The target is an Smr domain-containing protein from Brachyspira.

Target sequence: MLNKYDFHGKSAKETKLELINILETLINNNFSNSIEIVFGRGLHSINNKPILRHVVIRVVKKYKKIGHIKKYFLRKRTLGGSIIVRLYNQ

Starting antibody Fv, with each chain numbered sequentially: VH: QVQLVQSGSEVKKPGASVKVSCKASGYTFTKFYISWVRQAPGQGLEWMGWINARNGVTKYGNNLQGRVTVTTDTSTATAYMEVRSLTSDDTAVYYCARWNGLILQDKGNVWGQGTLVTVSS VL: DVVMTQSPLSLPVTLGQPASISCRSSQSVVDSNGFKELNWFQQRPGQSPRRLIYKGSNRDSGVPDRFSGSGSGTTFTLKISRVEAEDVGIYYCMQTADFPYTFGQGTKVEIK

The predicted pose of the binder on its target:
């Protein structure tokens, strides 16, 4: 079962801080599976959904750069409203 | 008690290789990075690279990238750093240090005692 | 490579007086998420380095509160509010914003 973390309706600041805390908790617990981070589509909304996507990607890129995330990709089934993040296996 | 104990000093000739060990104890080895830092006599600190003991991912400094390899053996909680094709400019004290690779949960930093490597003809 | 420049390189101090060390980077060391990737280390004579400050202003475990870090962007300062004899040594700043990680050239703190 894929762990899912939903940020719909949260501010950019809340999303950043909560996501970092989730990632560091998972890393500290040697979690080695994939997770899904949900922020919603910007394409079918009259509102600012792409802003959360950018916030999430900046955080994920940092943890990839420093060696905790192997890869990430936008999920086709959510039409880019979420990403899958694969942490390194232990 | 958290501790990093390094192998003893070495004297090498130019062109040789050196491999320094760093034995960790008192903590969960696979939760942290091991960083390698060197210090030439009377000089400052130079970051050589790190290895994430959790997953084996490495990053290296630019000056030594082609000549330095860092590894771990998780079964013995030991990190290793190898420098190949030594020159007299590689004479230095080599330190290992435990680094937390996190942003919010960046806990205390621990250093080994250092290993002097002398390269002379 | 990000160049880290410390000032002064030699800092004679009087016991009980404040001390201040400056570190300037050749580019911002604040990452795209707003974290200040600037660290301070102390190396006492004959000893291994010890981290004092991480992420610009956070004291590491066991570091006395007379040490404080401040700054943003490209300019950072380490302050010792009241110098003690045990504070003698060489202090280094280090950026972790971009690979390779780089140190300043060091500031030697000595008692007058």
């Amino acid at each position: 079962m894929l762990n899912k973390y939903d940020f719909h309706g949260k501010s950019a600041k809340e999303t950043k801080l909560e996501l970092i805390n989730i990632l560091e908790t998972l890393i500290n617990n040697n979690f080695s599976n994939s997770i899904e981070i949900v922020f919603g589509r910007g394409l079918h909304s009259i509102n600012n959904k792409p802003i959360l996507r950018h916030v999430v990607i900046r955080v994920v890129k940092k943890y990839k750069k420093i060696g905790h995330i192997k890869k990430y990709f936008l999920r086709k089934r959510t039409l880019g409203g979420s990403i899958i993040v694969r942490l390194y296996n232990q | 008690q958290v501790q990093l104990v390094q192998s003893g000093s070495e004297v090498k000739k130019p062109g040789a290789s050196v491999k320094v060990s760093c034995k960790a104890s008192g903590y969960t080895f696979t939760k942290f990075y091991i960083s390698w830092v060197r210090q030439a006599p009377g000089q400052g600190l130079e970051w050589m690279g790190w290895i994430n003991a959790r997953n084996g991912v490495t990053k290296y400094g630019n000056n030594l990238q082609g000549r330095v390899t860092v590894t771990t053996d998780t079964s013995t909680a030991t990190a290793y750093m190898e420098v190949r094709s030594l020159t007299s400019d590689d004479t230095a004290v080599y330190y290992c240090a435990r680094w937390n690779g996190l942003i919010l949960q960046d806990k205390g930093n621990v250093w080994g005692q250092g290993t002097l490597v002398t390269v002379s003809s | 490579d990000v160049v880290m420049t410390q000032s002064p390189l030699s800092l004679p101090v009087t016991l009980g007086q404040p001390a201040s060390i400056s570190c300037r980077s050749s580019q911002s060391v604040v990452d795209s998420n707003g974290f200040k990737e600037l660290n301070w280390f102390q190396q006492r004579p004959g000893q291994s380095p010890r981290r004092l400050i991480y992420k610009g202003s956070n004291r590491d475990s066991g570091v006395p509160d007379r040490f404080s870090g401040s700054g943003s962007g490209t300019t950072f300062t380490l302050k010792i509010s009241r110098v003690e004899a045990e504070d003698v040594g060489i202090y280094y700043c280090m950026q972790t914003a971009d690979f390779p990680y780089t140190f300043g050239q060091g500031t030697k703190v000595e008692i007058k």

All structures and binding outcomes here come from computation, not measurement.

Would heavy Y33T, heavy G101S and light S32R together disrupt binding to the target?

Prediction: Yes, severely. In the starting design, our baseline, heavy Tyr33 rests against target His68 and hydrogen-bonds to it and to the Ile66 backbone. The heavy Gly101 backbone also bonds to His68, while light Ser32 only grazes target Arg58. The variant has no reliable pose. A shorter side chain at 33 or a new positive charge near Arg58 could contribute, but the changes cannot be separated.

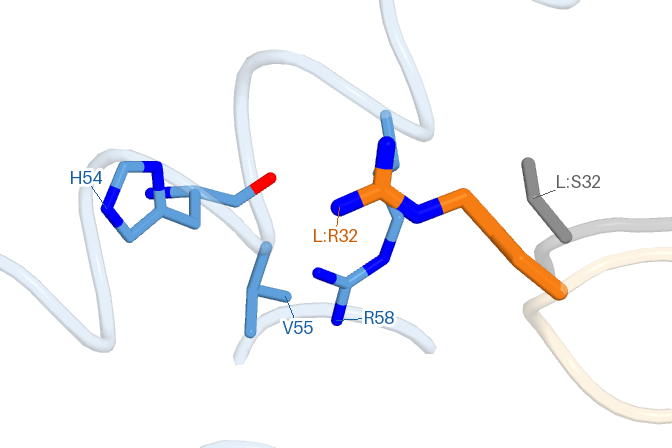
Light S32R overlaid on the baseline pose near target His54, Val55 and Arg58, with the old side chain gray, the new one orange and target residues blue. Each close-up shows one of several predicted models, with close polar atoms joined by dashes; only those that persist from model to model count as bonds in the text.

Gain, loss or no change from heavy L104S with light D31K?

Prediction: Loss. Heavy Leu104 packs against target Ile20 and bonds to Glu24 through its backbone, and light Asp31 forms a salt bridge with target Lys62. The variant docks differently, with Ser104 making no lasting contact and Lys31 hydrogen-bonding to target Gln90. Removing a hydrophobic contact while reversing a complementary charge plausibly undermines the original pose.

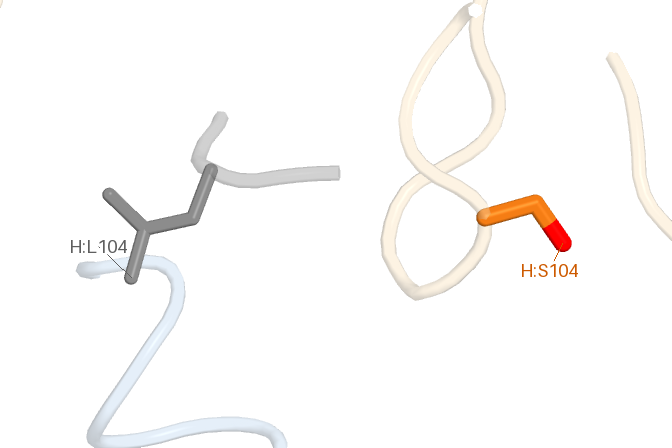
Heavy L104S, with the old binder overlaid on the new pose and no target residue near enough to draw.

Imagine a variant that differs from the baseline only by heavy Q105S, light E37Y and light G56A. How would its affinity compare?

Prediction: Much lower. Heavy Gln105 hydrogen-bonds to target Asn28 and, through its backbone, to Glu24. Light Glu37 makes a second salt bridge to target Lys62, and light Gly56 has no regular contact. No dependable pose emerges. Tyrosine cannot replace that charge pairing, which makes E37Y a suspect, though an unproven one.

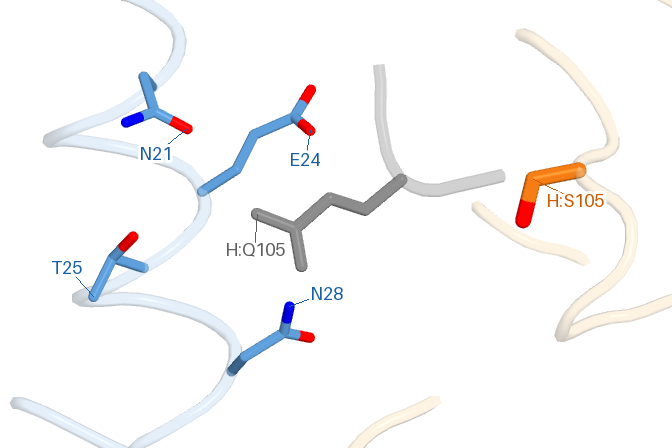
Heavy Q105S overlaid on the baseline pose beside target Asn21, Glu24, Thr25 and Asn28.

Do heavy N52T and heavy N55Y push affinity up or down?

Prediction: Neither, it seems. Both asparagines hydrogen-bond to the backbone of target Gly67, and Asn55 also touches Tyr88. Those bonds give way to packing, with Thr52 against Gly67 and Tyr55 against Tyr88 and Asn89. The added surface contact may offset the lost bonds. The baseline stays.

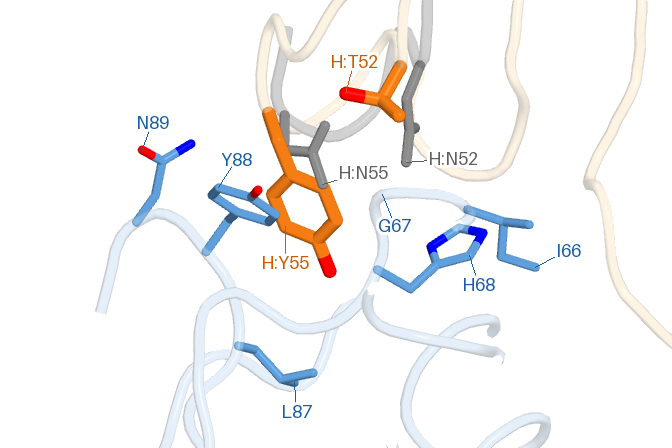
Heavy N55Y and N52T near target Gly67, Tyr88 and Asn89.

Would heavy G101D alone disrupt binding?

Prediction: Yes, severely. Heavy Gly101, in CDR-H3, bonds to target His68 through its backbone and lies close to Ile66. With aspartate there, the model finds no convincing pose. A likely reason is that a carboxylate tucked beside hydrophobic Ile66 gives up its water without finding an adequate partner.

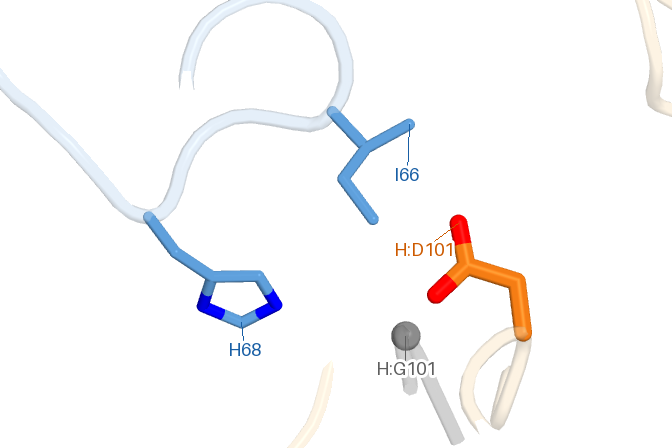
Heavy G101D overlaid on the baseline pose beside target Ile66 and His68.

Gain, loss or no change from light D31N, N33S and F35L?

Prediction: A large loss. All three sit in CDR-L1. Asp31 pairs with target Lys62, and Phe35 leans on target Ile20. Asn33 fits against target Arg58 and Val59, hydrogen-bonding to Lys16 and the Arg58 backbone. The variant cannot be placed with confidence. Neutralizing one side chain and shrinking two may loosen this loop's grip on the target's helices.

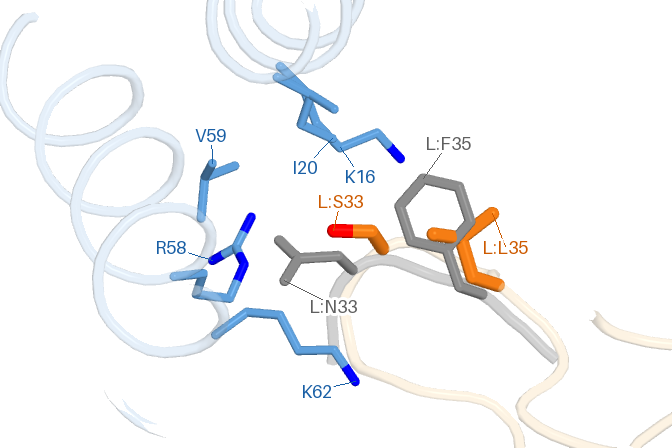
Light N33S and F35L overlaid on the baseline pose near target Lys16, Ile20, Arg58, Val59 and Lys62.

Suppose the baseline takes on heavy N52M, R54P and L104N. How would its affinity compare?

Prediction: Far lower. Heavy Arg54 packs against target Ile27 and Gln90, and hydrogen-bonds to Asn30 and the Ile27 backbone. It is replaced along with Asn52, which bonds to target Gly67, and Leu104, which covers Ile20. No trustworthy pose results. Proline might distort CDR-H2, and asparagine is a poor match for Ile20, but neither is tested alone.

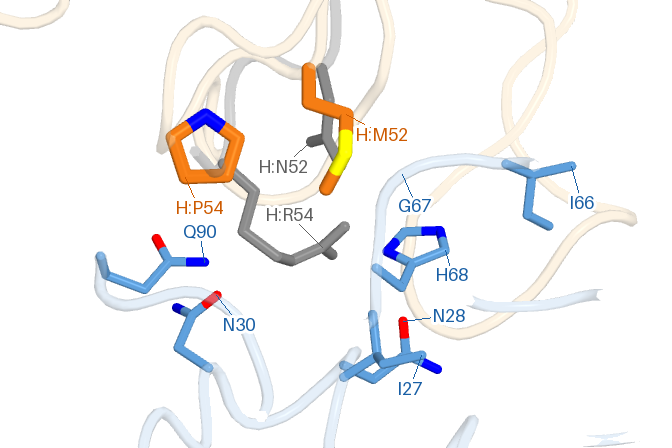
Heavy R54P and N52M overlaid on the baseline pose near target Ile27, Asn30, Gly67 and Gln90.

Which way do heavy N55V, G101I and L102R move affinity?

Prediction: Neither way, apparently. Val55 still touches target Tyr88 but drops the Gly67 bond. Ile101 keeps the backbone bond to target His68 and adds packing on Ile66, so a side chain can fit here. Leu102 lies against target Glu24, Ile27 and His68, whereas Arg102 forms a salt bridge with Glu24 and a hydrogen bond to Asn28. Meanwhile, heavy residues 103 to 105 all lose their backbone bonds to Glu24. The trades seem to cancel, and the baseline stays.

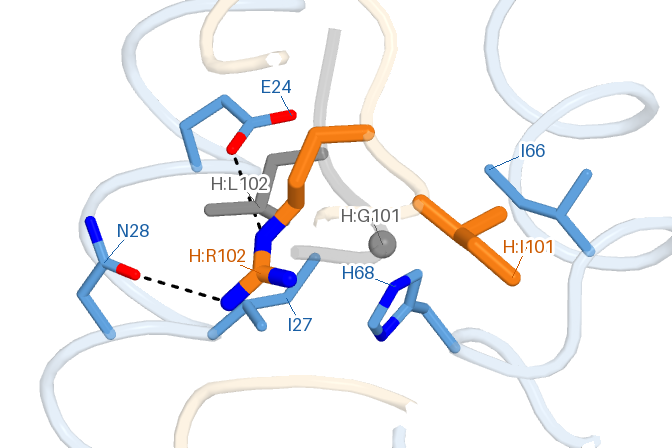
Heavy L102R and G101I near target Glu24, Ile27, Asn28, Ile66 and His68.

Would heavy G101N alone disrupt binding?

Prediction: No, it enhances binding. Asn101 packs against target Ile66, which glycine has no side chain to do, although the backbone bond to His68 disappears and heavy Ile103 slips off target Tyr63. The contacts only partly explain the gain. Asparagine is nearly the same shape as aspartate, so the contrast with G101D suggests that this spot welcomes some bulk but not a negative charge. This variant becomes the baseline.

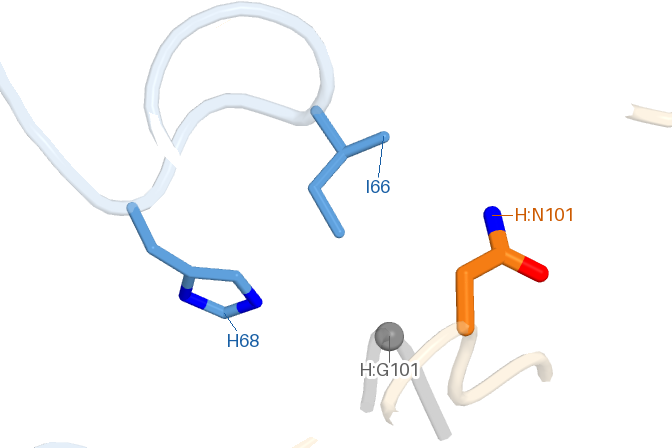
Heavy G101N beside target Ile66 and His68.

Gain, loss or no change from heavy L102Y with light F99A?

Prediction: Loss. In the new baseline, heavy Leu102 touches target Glu24, Tyr63 and His68. Tyr102 keeps Glu24 and His68 and trades Tyr63 for Ile27 and Asn28, while heavy Gln105 adds bonds to target Asn21 and Thr25. However, light Ala99 loses the packing that phenylalanine provides against target Lys65, and heavy Leu104 no longer packs on Glu24. Those losses may outweigh the new contacts.

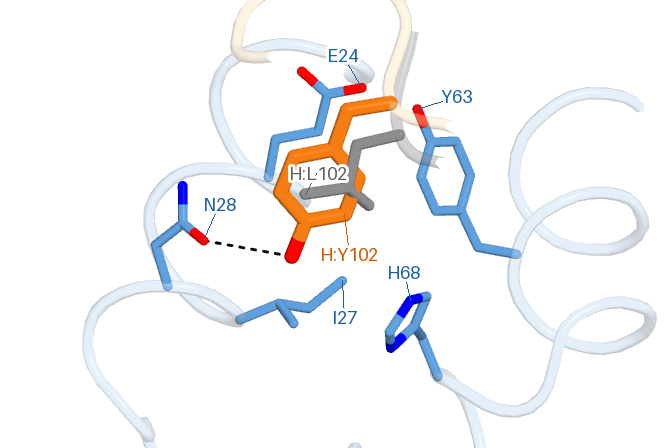
Heavy L102Y among target Glu24, Ile27, Asn28, Tyr63 and His68.

Picture the baseline with only heavy L102F and light D31F added. How would its affinity compare?

Prediction: Much lower. The baseline's heavy Leu102 nestles among target Glu24, Tyr63 and His68, and its light Asp31 pairs with target Lys62. The variant yields no reliable pose. Since the similarly bulky tyrosine at 102 still allows docking, suspicion leans toward the lost salt bridge.

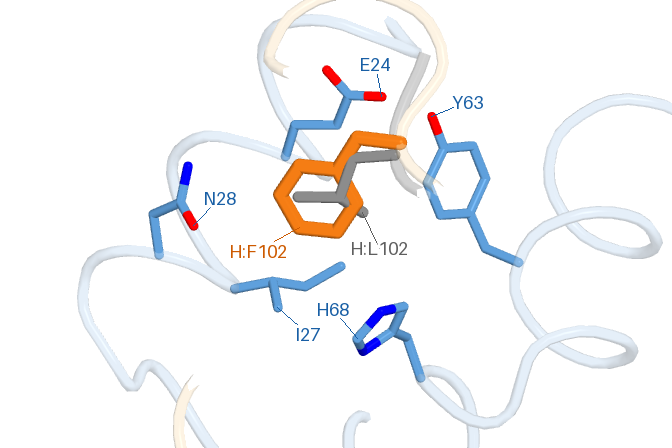
Heavy L102F overlaid on the baseline pose near target Glu24, Ile27, Tyr63 and His68.

Do heavy L104M, light F99I and light Y101F send affinity up or down?

Prediction: Down. Heavy Met104 retains target Ile20 and the backbone bond to Glu24, but lacks leucine's packing on Asn21 and Glu24. Light Ile99 loses target Lys65, and light Phe101 gives up tyrosine's faint touch on Ile66. Nearby, heavy Tyr33 leaves target His68 and heavy Trp50 stops packing on Ile66. Even conservative swaps can evidently add up to a looser modelled fit.

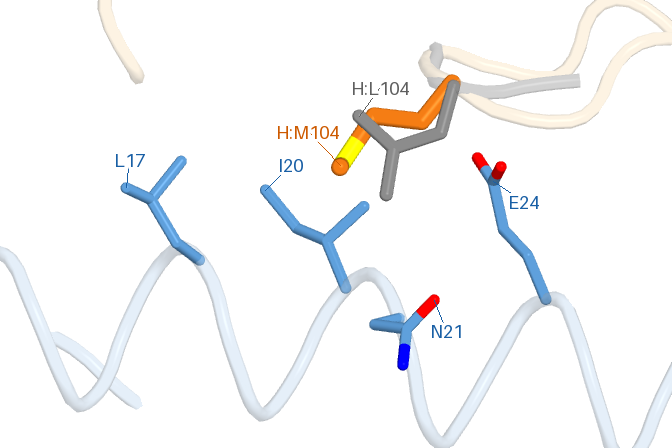
Heavy L104M near target Leu17, Ile20, Asn21 and Glu24.

Would heavy R54Y with light A97E disrupt binding?

Prediction: No, binding improves. In this baseline, heavy Arg54 touches target Asn30 and Gln90 and bonds to the Phe31 backbone. Tyr54 spreads across Asn30, Asn89 and Gln90, bonding to the Asn30 backbone instead. Light Glu97 keeps alanine's backbone bond to target Lys65 and takes over the salt bridge to it from light Asp98. Heavy Asn101 also gains bonds to target His68 and the Ile66 backbone. Either the broader packing or the added acid could be responsible, and both changes join the baseline.

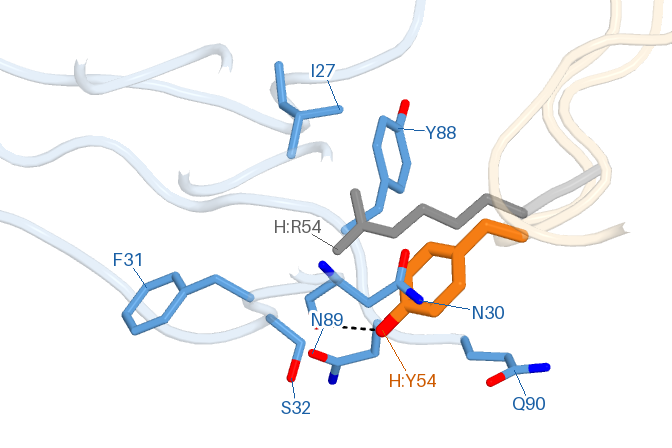
Heavy R54Y near target Asn30, Phe31, Asn89 and Gln90.

Gain, loss or no change from heavy Y33L, Y54F and I103L?

Prediction: Gain. Leu33 gives up all of tyrosine's contacts with target Ile66, Gly67 and His68, perhaps affordably now that heavy Asn101 bonds there. Phe54 loses its hydrogen bond but extends the packing to target Ser32. Leu103 keeps isoleucine's contacts with target Ile20 and Glu24 and also reaches Lys62 and Tyr63, while light Glu97 adds a salt bridge to Lys62. A closer fit around these residues may explain the result, though no single change can claim it. All three carry forward.

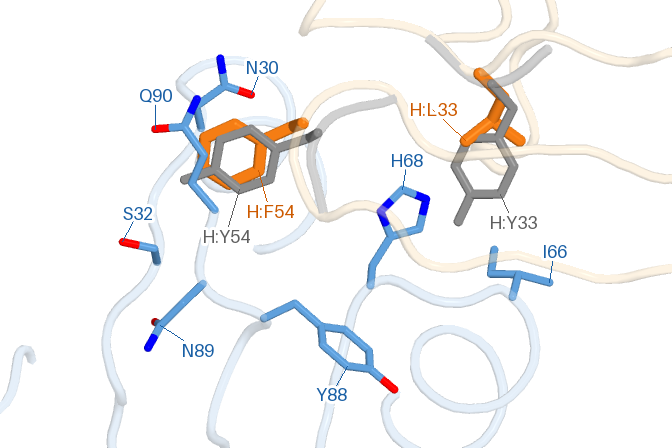
Heavy Y54F and Y33L near target Asn30, Ser32, Ile66, His68, Asn89 and Gln90.

Imagine this baseline altered only by heavy Q105S. How would its affinity compare?

Prediction: Roughly unchanged. Ser105 keeps the backbone bond to target Glu24, while losing glutamine's packing on Glu24 and its bond to Asn28. The backbone thus seems to matter more than the side chain here. This also hints that the light-chain changes drove the earlier predicted loss involving Q105S, although that baseline was different. Gln105 stays.

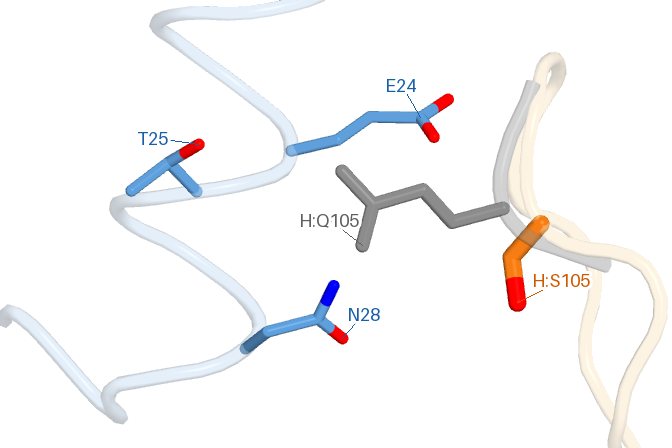
Heavy Q105S beside target Glu24, Thr25 and Asn28.

The best design overall carries heavy Y33L, R54F, G101N and I103L, plus light A97E. It has a confidently modelled interface and is predicted to bind far better than the starting design.

Final sequence: VH: QVQLVQSGSEVKKPGASVKVSCKASGYTFTKFLISWVRQAPGQGLEWMGWINAFNGVTKYGNNLQGRVTVTTDTSTATAYMEVRSLTSDDTAVYYCARWNNLLLQDKGNVWGQGTLVTVSS VL: DVVMTQSPLSLPVTLGQPASISCRSSQSVVDSNGFKELNWFQQRPGQSPRRLIYKGSNRDSGVPDRFSGSGSGTTFTLKISRVEAEDVGIYYCMQTEDFPYTFGQGTKVEIK

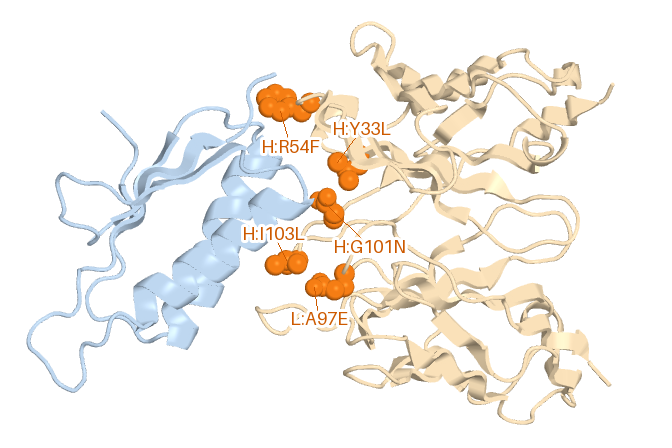
The final complex, with the target pale blue, the binder pale orange and side chains that differ from the start shown as orange spheres.

So what does this target want? The predictions favor a CDR-H3 that sets leucines at heavy 102 to 104 against target Ile20, Glu24, Ile27 and Tyr63, with backbone bonds from 103 to 105 to Glu24. Heavy 101 suits a neutral asparagine beside target Ile66 and His68, with heavy Trp50 also covering Ile66. The best designs place an aromatic ring at heavy 54, across target Asn30, Asn89 and Gln90. Heavy 52, 55 and 105 look more forgiving.

On the light chain, the predictions favor acids at 31, 37, 97 and 98 facing target Lys62 and Lys65. They also favor keeping Asn33 against target Arg58 and Val59, Phe35 against Ile20, and Phe99 against Lys65.

The clearest thing to avoid is aspartate at heavy 101. Removing the acids at light 31 or 37, replacing light Phe99 or making heavy 104 polar also accompanies predicted losses every time, though always alongside other changes.